User: How does a small protein grip a site that offers both the exposed backbone of a strand edge and the largely nonpolar face of a helix? The target is a GDP-mannose 4,6-dehydratase from Betaproteobacteria, possibly just one domain, and the design is an 89-residue minibinder.

Target sequence: MTILVTGSAGFIGSCFVRQHFETSTEPVVSLDALTYAGHLSTLLPVMKNPAHTFVHANIGDTQVVADILATHKPRAIVNFAAESHVDRSI

Starting binder: DSNIIIVNISQREVDGVLYLDITFSYIDSNGEFVTERVTIELSAVDELGEEELEDDPDVLFPVTFGDGTVRELTLSEIIDLILEFIRNN

Predicted complex (target, then binder):
């Protein structure tokens, strides 16, 4: 069973992924374009976790999203659509 | 596939106040499609730098639930709402 998290390298999205793995081994596929507020450094604590798969892509890339859905068949999708969070920091 | 849980988190601004809407969409025990929403007031977040927000787990945000009740929760507790929802459905 897999959870798909989009916007995962943003401020709130990365907190979600890190907190998930504090108490669970349920696999996460995380997706982020790393363009605006997303930084891979926010996910570094969980990148070594074998249950975490990071995909550097834009959610608008329908082929990448279709491939994730076909491959991982997630039971839940968590979409952090507010990619501009805290736009004045950093 | 037919029982996928969808959680959508989006931001909006009303009269200079930032809000975060969390929408939970799922199939309930009666087989009916349900959408539930909670709303977080982020005014305190707008006044904080990124490091202060990450280092201040005691900051409380007003969260309004679908039945109109309001609770004050930390960012970690708000994230736990999502995690517990996924784990229980």
């Amino acid at each position: 069973m897999t959870i798909l998290v989009t916007g995962s390298a943003g401020f709130i999205g990365s907190c979600f992924v890190r907190q998930h793995f504090e108490t669970s081994t349920e696999p996460v596929v995380s997706l982020d374009a790393l363009t605006y507020a997303g930084h891979l450094s926010t996910l570094l604590p969980v990148m070594k976790n074998p249950a975490h798969t990071f995909v550097h892509a834009n959610i608008g890339d329908t082929q990448v999203v279709a491939d994730i859905l076909a491959t991982h068949k997630p039971r839940a999708i968590v979409n952090f659509a507010a990619e501009s969070h805290v736009d004045r920091s950093i | 596939d037919s029982n996928i849980i969808i959680v959508n988190i989006s931001q909006r601004e009303v009269d200079g106040v930032l809000y975060l809407d969390i929408t939970f969409s799922y199939i309930d025990s009666n087989g009916e499609f349900v959408t539930e929403r909670v709303t977080i007031e982020l005014s305190a977040v707008d006044e904080l730098g990124e490091e202060e927000l990450e280092d201040d787990p005691d900051v409380l945000f007003p969260v309004t639930f679908g039945d109109g009740t309001v609770r004050e929760l930390t960012l970690s507790e708000i994230i736990d709402l999502i995690l517990e929802f996924i784990r229980n459905n």

Expert: A strand edge calls for backbone hydrogen bonds, and a nonpolar face for side chains that fit it and exclude water. The binder's first strand pairs with the target from Arg75 to Ala81, while its helix lies against target Phe11, Cys15, Phe16, Gln19, His20 and Thr23. All structures and binding effects here are computed from models, not measured.

User: In the first round, is binding lost with p.Val70Ile in the binder?

Expert: No, it is predicted to be preserved. Neither valine nor isoleucine at this position on the binder's fifth strand keeps in touch with the target. The starting design remains the current lead.

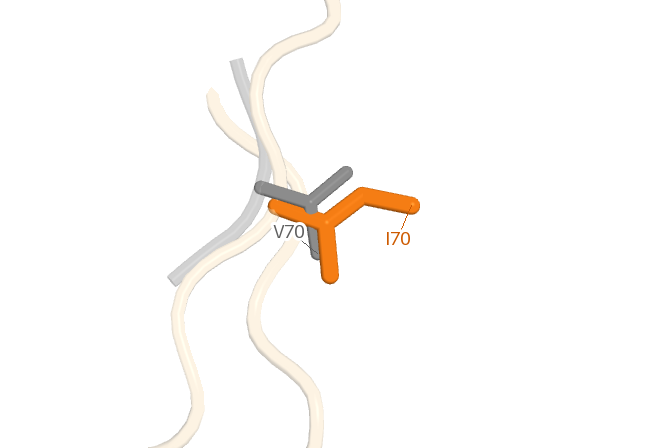
Close-up of p.Val70Ile, with the old side chain gray and the new one orange; target residues, otherwise blue, are too distant to be drawn. These views use one predicted model apiece and draw its polar contacts as dashes; the description keeps to bonds found in a majority of the models.

User: Predict the consequence of p.Ile86Leu for target engagement.

Expert: Engagement is predicted to be stronger, and this becomes the current lead. Near the end of the binder's helix, Ile86 rests against target Ile3 and Ala76. Leucine gives up that packing but keeps the backbone hydrogen bond to target Arg75. Elsewhere, binder Ile4 gains contact with target Pro74 and binder Ile6 with target Ile77, while binder Arg87 loses its hydrogen bond to target Thr23. Leucine suits helices better than a beta-branched residue does and may let the neighbouring strand settle closer, though that is an inference.

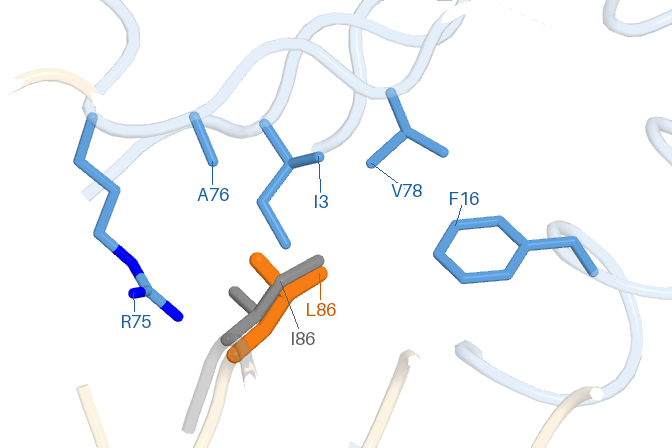
Close-up of p.Ile86Leu with target Ile3, Phe16, Arg75, Ala76 and Val78.

User: Summarise the binding consequence of combining p.Asp1Ser, p.Val7Ile and p.Ile9Val.

Expert: Enhanced binding is predicted, so all three are carried forward in the current lead. Binder residue 1 has no lasting contact either way. On the pairing strand, residue 7 still hydrogen-bonds through its backbone to target Ile77 and Asn79 and leans on Val78; residue 9 does likewise with Asn79 and Ala81 and leans on Phe80. The unchanged contacts do not explain the gain, and no single mutation can take the credit.

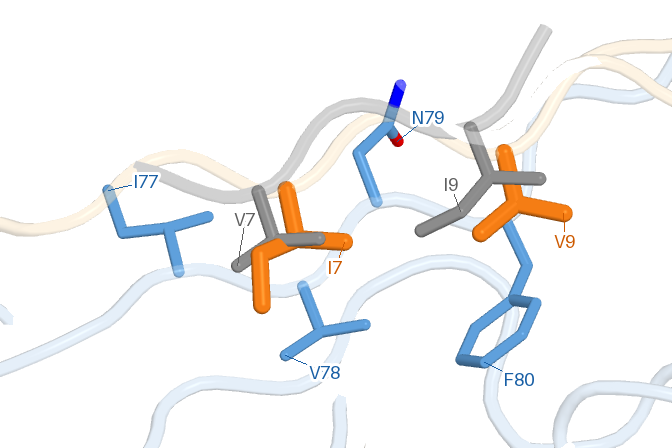
Close-up of p.Val7Ile and p.Ile9Val with target Ile77, Val78, Asn79 and Phe80.

User: Is p.Ile6Leu likely to be harmful to binding?

Expert: No, it is predicted to be neutral. Either isomer gives the binder's pairing strand a nonpolar partner for target Ile77. Binder Ile4 loses its packing against target Arg75 at no evident cost. The current lead stays.

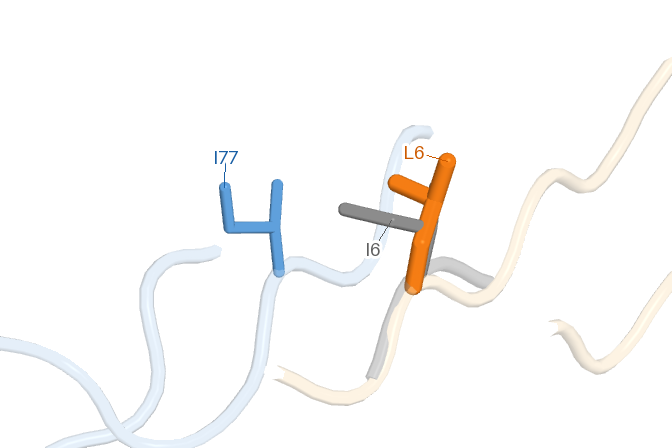
Close-up of p.Ile6Leu with target Ile77.

User: Characterise the binding outcome of p.Asp56Asn.

Expert: Binding is unchanged in the model, so the mutation is not kept. It removes a charge from a binder loop position that engages the target in neither form. Binder Glu50 moves against target Phe11, without apparent benefit.

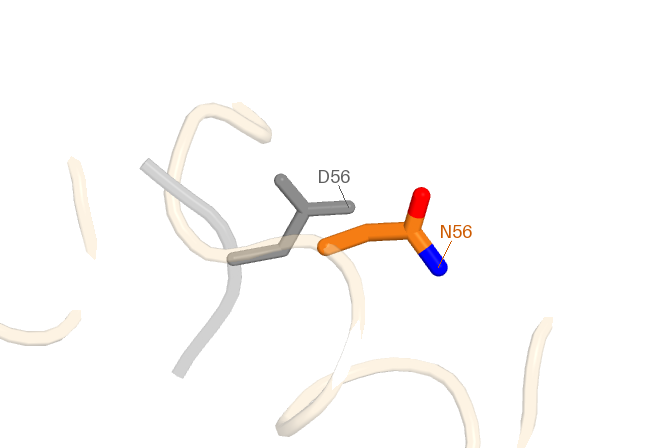
Close-up of p.Asp56Asn, with no target residue near enough to draw.

User: How would you characterise the impact of p.Glu54Ala on the bound state?

Expert: The bound state is predicted to be about as stable, and the current lead stands. In the binder's loop, alanine meets target Phe11 as glutamate does, and binder Glu50 also reaches the ring. This suggests the carboxylate at 54 contributes little.

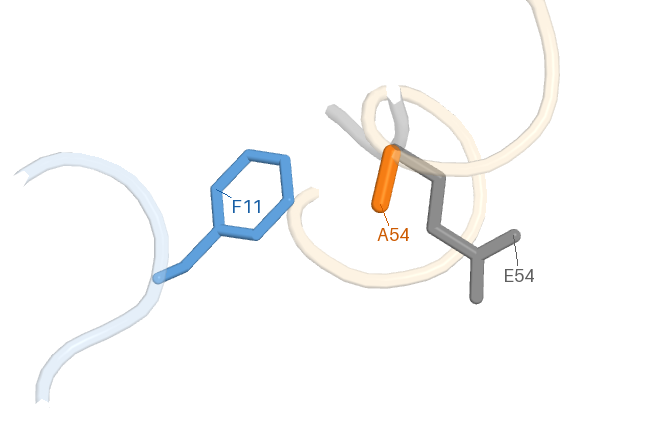
Close-up of p.Glu54Ala with target Phe11.

User: Is binding lost with p.Leu53Tyr?

Expert: No, it is expected to hold steady. Binder residue 53 lies against target Phe11 as either leucine or tyrosine, and binder Glu50 again joins in. An aromatic partner seems to offer Phe11 no advantage here, so leucine stays.

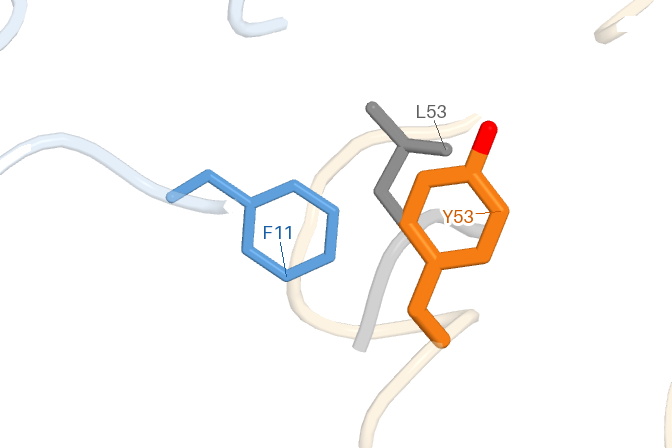
Close-up of p.Leu53Tyr with target Phe11.

User: What does p.Leu48Ile do to target engagement?

Expert: Probably nothing, by the prediction. Neither isomer in this binder loop holds a contact with the target. Binder Glu50 settles against target Phe11 once more, and the current lead is retained.

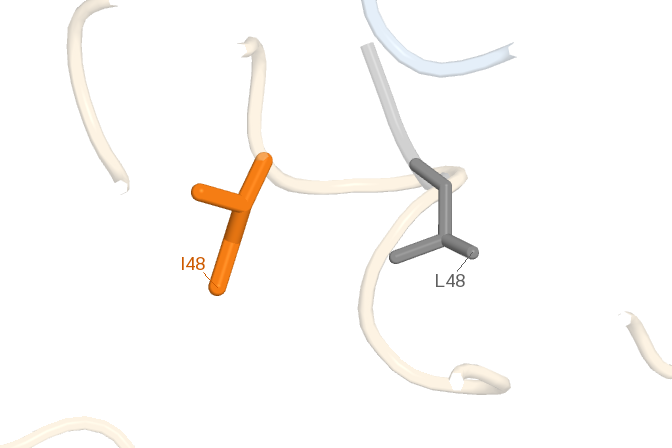
Close-up of p.Leu48Ile, with the old binder laid onto the new pose and no target residue near enough to draw.

User: Summarise the binding consequence of the p.Val9Ile variant.

Expert: Predicted binding is unaltered, and Val9 stays. Restoring the binder's original isoleucine keeps the backbone bonds to target Asn79 and Ala81 and the contact with Phe80. Either beta-branched residue appears to suit this strand, so the earlier triple mutation's gain more plausibly comes from Ile7, Ser1 or both.

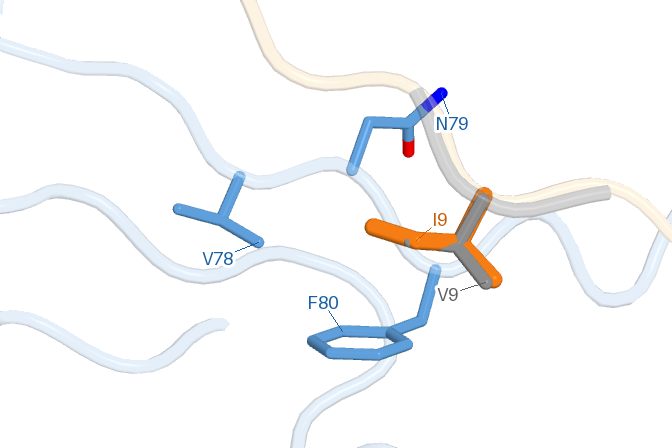
Close-up of p.Val9Ile with target Val78, Asn79 and Phe80.

User: Is p.Arg12His likely to harm binding?

Expert: No, the model suggests it is neutral. Binder residue 12 lies beyond the paired stretch of the first strand, and neither side chain forms a lasting target contact. Binder Glu50 touches target Phe11, but the current lead is unchanged.

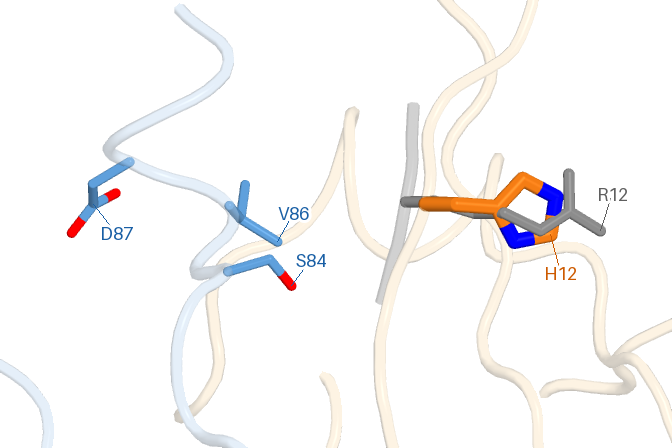
Close-up of p.Arg12His with target Ser84, Val86 and Asp87.

User: Characterise the binding outcome of p.Glu47Ile, p.Glu50Asp and p.Ile82Leu together.

Expert: Impaired binding is predicted, so none is kept. In the binder's loop, Ile47 newly grazes target Phe11, and Asp50 brushes it as faintly as glutamate does. In the helix, Leu82 keeps target Phe16 and adds Phe80. Binder Gln11 gains target Glu83 and binder Leu86 gains target Phe16, but binder Ile6 parts from target Ile77. Repacking the helix might disturb the strand, though the blame cannot be pinned on one mutation.

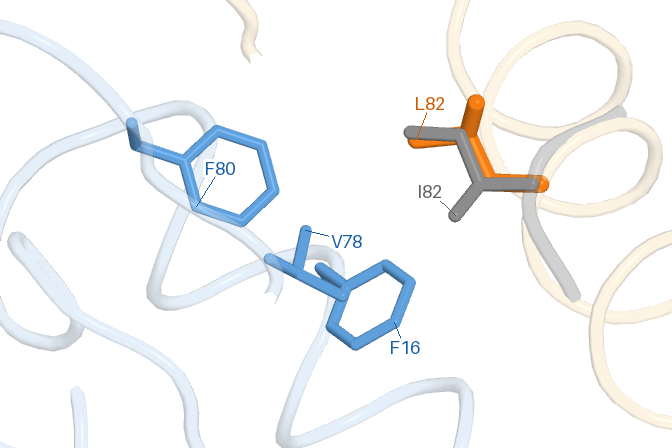
Close-up of p.Ile82Leu with target Phe16, Val78 and Phe80.

User: How does p.Arg87Lys affect the bound state?

Expert: Its computed stability is about the same, and arginine stays. Both positively charged side chains only skim target Thr23 from the end of the binder's helix, so there seems little to gain or lose.

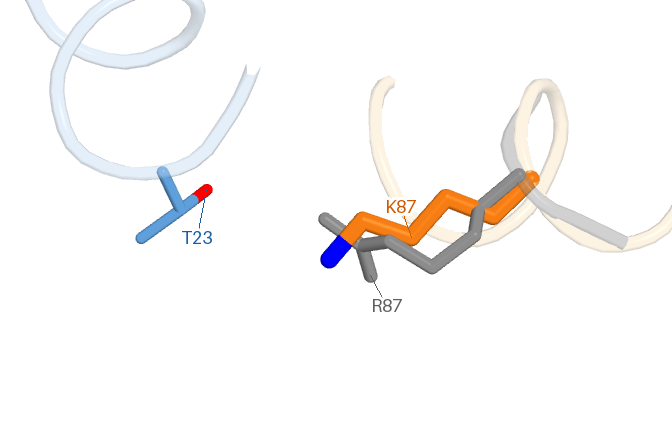
Close-up of p.Arg87Lys with target Thr23.

User: Is binding lost with p.Leu53Met, p.Ile79Asn and p.Leu86Phe combined?

Expert: Yes, predicted binding declines sharply, and the current lead stands. Binder Ile79 spans target Cys15, Phe16 and Gln19, whereas asparagine retains only Phe16. Binder Met53 adds target Ile12 to Phe11, and binder Leu75 picks up target Cys15. Binder Phe86 keeps the backbone bond to target Arg75 and adds packing with Ile3, Ala76 and Val78. Placing a polar amide in a nonpolar patch is a plausible cause, but the bulky ring at 86 could also contribute; neither is tested alone.

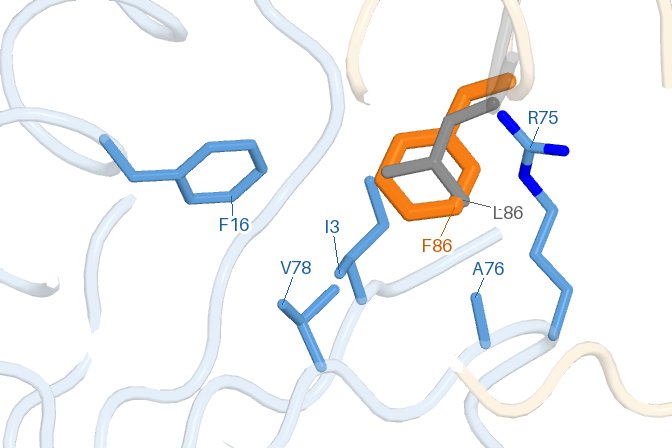
Close-up of p.Leu86Phe with target Ile3, Phe16, Arg75, Ala76 and Val78.

User: Predict the consequence of p.Ser10Ala, p.Val17Ile and p.Glu50Asp for engagement.

Expert: No real change is expected, and none is carried forward. Binder residue 10 grazes target Ala81 either way, residue 17 on the second strand stays out of contact, and Asp50 loses a faint touch on target Phe11. Since p.Glu50Asp is tolerated here, it is a less likely culprit for the decline seen alongside p.Glu47Ile and p.Ile82Leu.

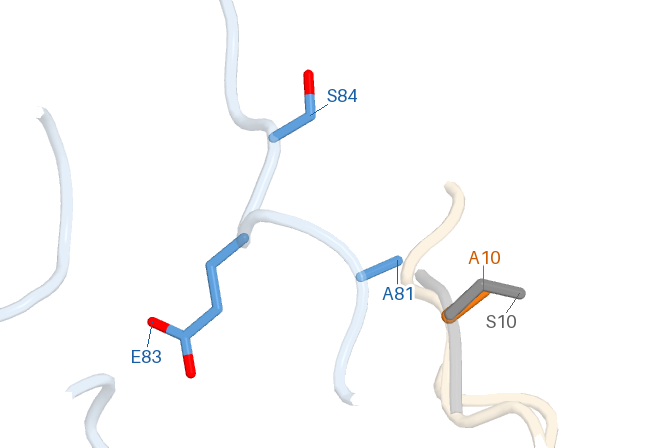
Close-up of p.Ser10Ala with target Ala81, Glu83 and Ser84.

User: Summarise the binding consequence of p.Leu81Met.

Expert: Modelled binding is unaltered, so leucine stays. Although residue 81 is on the binder's contacting helix, neither side chain engages the target.

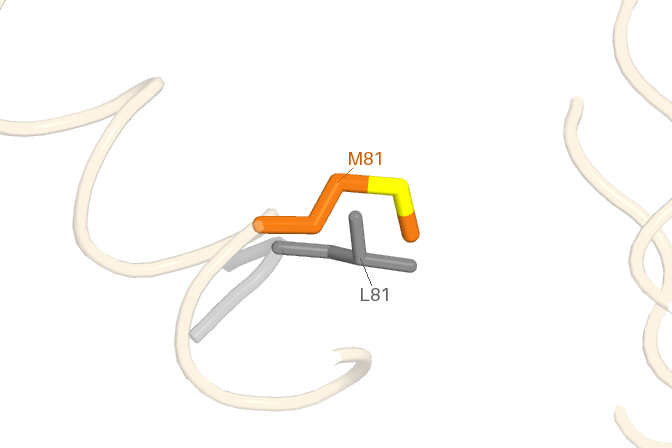
Close-up of p.Leu81Met, with no target residue near enough to draw.

User: Is p.Asn89Ala likely to be harmful?

Expert: No, a neutral effect on binding is predicted, and the current lead remains. The binder's terminal residue only brushes target Arg75, with or without its amide.

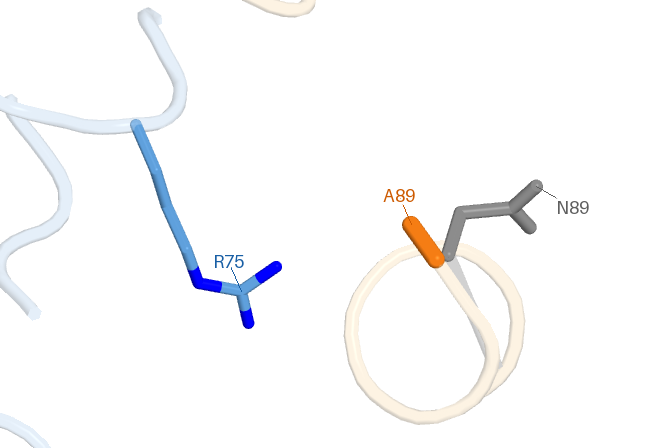
Close-up of p.Asn89Ala with target Arg75.

User: Characterise the binding outcome of p.Asp80Glu.

Expert: Binding is computed to be unchanged, and aspartate is retained. Asp80 on the binder's helix hydrogen-bonds to target Gln19, while the longer glutamate merely grazes it. That bond seems dispensable, perhaps because water competes for it and binder Ser76 also bonds to Gln19.

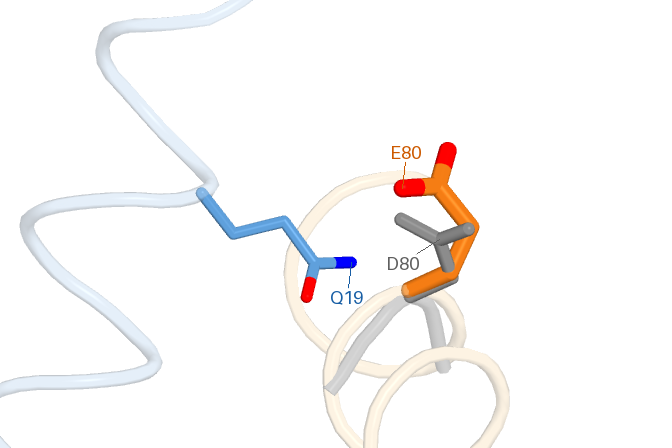
Close-up of p.Asp80Glu with target Gln19.

User: How would you characterise the impact of p.Leu86Gln on the bound state?

Expert: The bound state is predicted to be destabilised, so leucine stays. Glutamine keeps the backbone bond to target Arg75 and adds side-chain bonding to it. Binder Arg87 gains hydrogen bonds to target His20 and binder Gln11 meets target Glu83, yet binder Ile6 loses target Ile77. The new bonds may not repay the cost of moving an amide out of water into largely nonpolar surroundings.

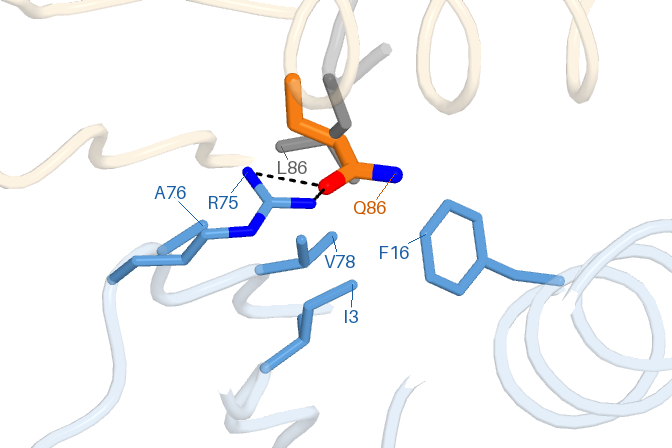
Close-up of p.Leu86Gln with target Ile3, Phe16, Arg75, Ala76 and Val78.

User: Is binding lost with p.Leu86Tyr?

Expert: Yes, it is predicted to decline, and the mutation is dropped. Tyrosine keeps the backbone bond to target Arg75, presses against Ile3, Phe16, His20 and Ala76, and hydrogen-bonds to His20. Binder Ile82 gains target Val78 and Phe80, and binder Glu50 gains target Phe11. However, binder Ile4 loses target Ala76 and binder Ile6 loses target Ile77. The ring may crowd the site at the strand's expense. Across the residues tried at 86, leucine's advantage seems to lie in fit more than in direct contact.

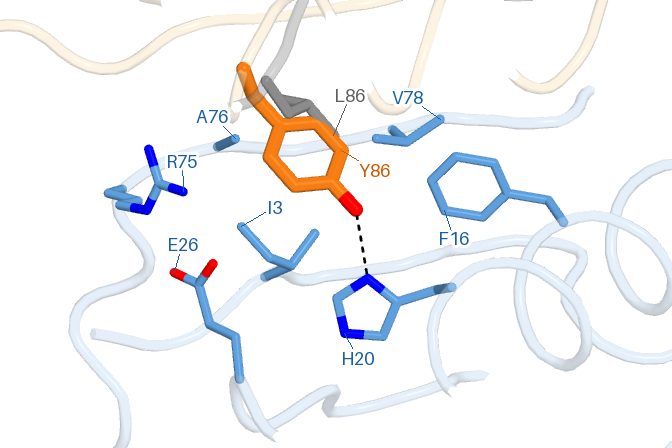
Close-up of p.Leu86Tyr with target Ile3, Phe16, His20, Glu26, Arg75, Ala76 and Val78.

User: Which design comes out best, and what does this target want from a binder?

Expert: The best carries p.Asp1Ser, p.Val7Ile, p.Ile9Val and p.Ile86Leu. It is predicted to bind better than the start, with a confidently modelled interface.

Final binder: SSNIIIINVSQREVDGVLYLDITFSYIDSNGEFVTERVTIELSAVDELGEEELEDDPDVLFPVTFGDGTVRELTLSEIIDLILEFLRNN

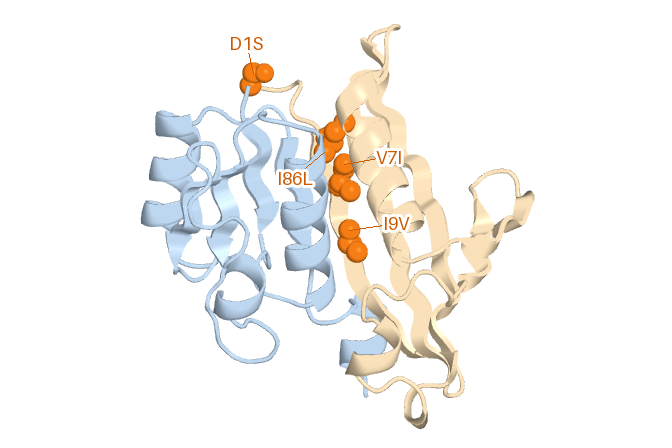
The whole final complex, with the target pale blue, the binder pale orange and side chains that differ from the start as orange spheres.

The predictions favor a binder strand whose residues 5, 7 and 9 pair with the target backbone from Arg75 to Ala81, with Asn8 bonding to target Asn79. Aliphatic side chains suit it: isoleucine at 4, 5 and 7, isoleucine or leucine at 6, and valine or isoleucine at 9.

On the binder's helix, they favor nonpolar Leu75, Ile79, Ile82 and Leu83 covering target Phe11, Cys15, Phe16, Gln19 and His20, with Ser76 bonding to Gln19 and leucine at 86. Binder Leu20 adds contact with target Ile12. The loop beside target Phe11 tolerates several side chains, and the conservative changes tried alone at the periphery make little difference.

They disfavor glutamine or tyrosine at binder position 86. Asn79, Leu82 and Phe86 in the binder are suspect too, though each appears only in combination. Above all, extra contacts are no guarantee of better predicted binding, especially when binder Ile6 slips away from target Ile77.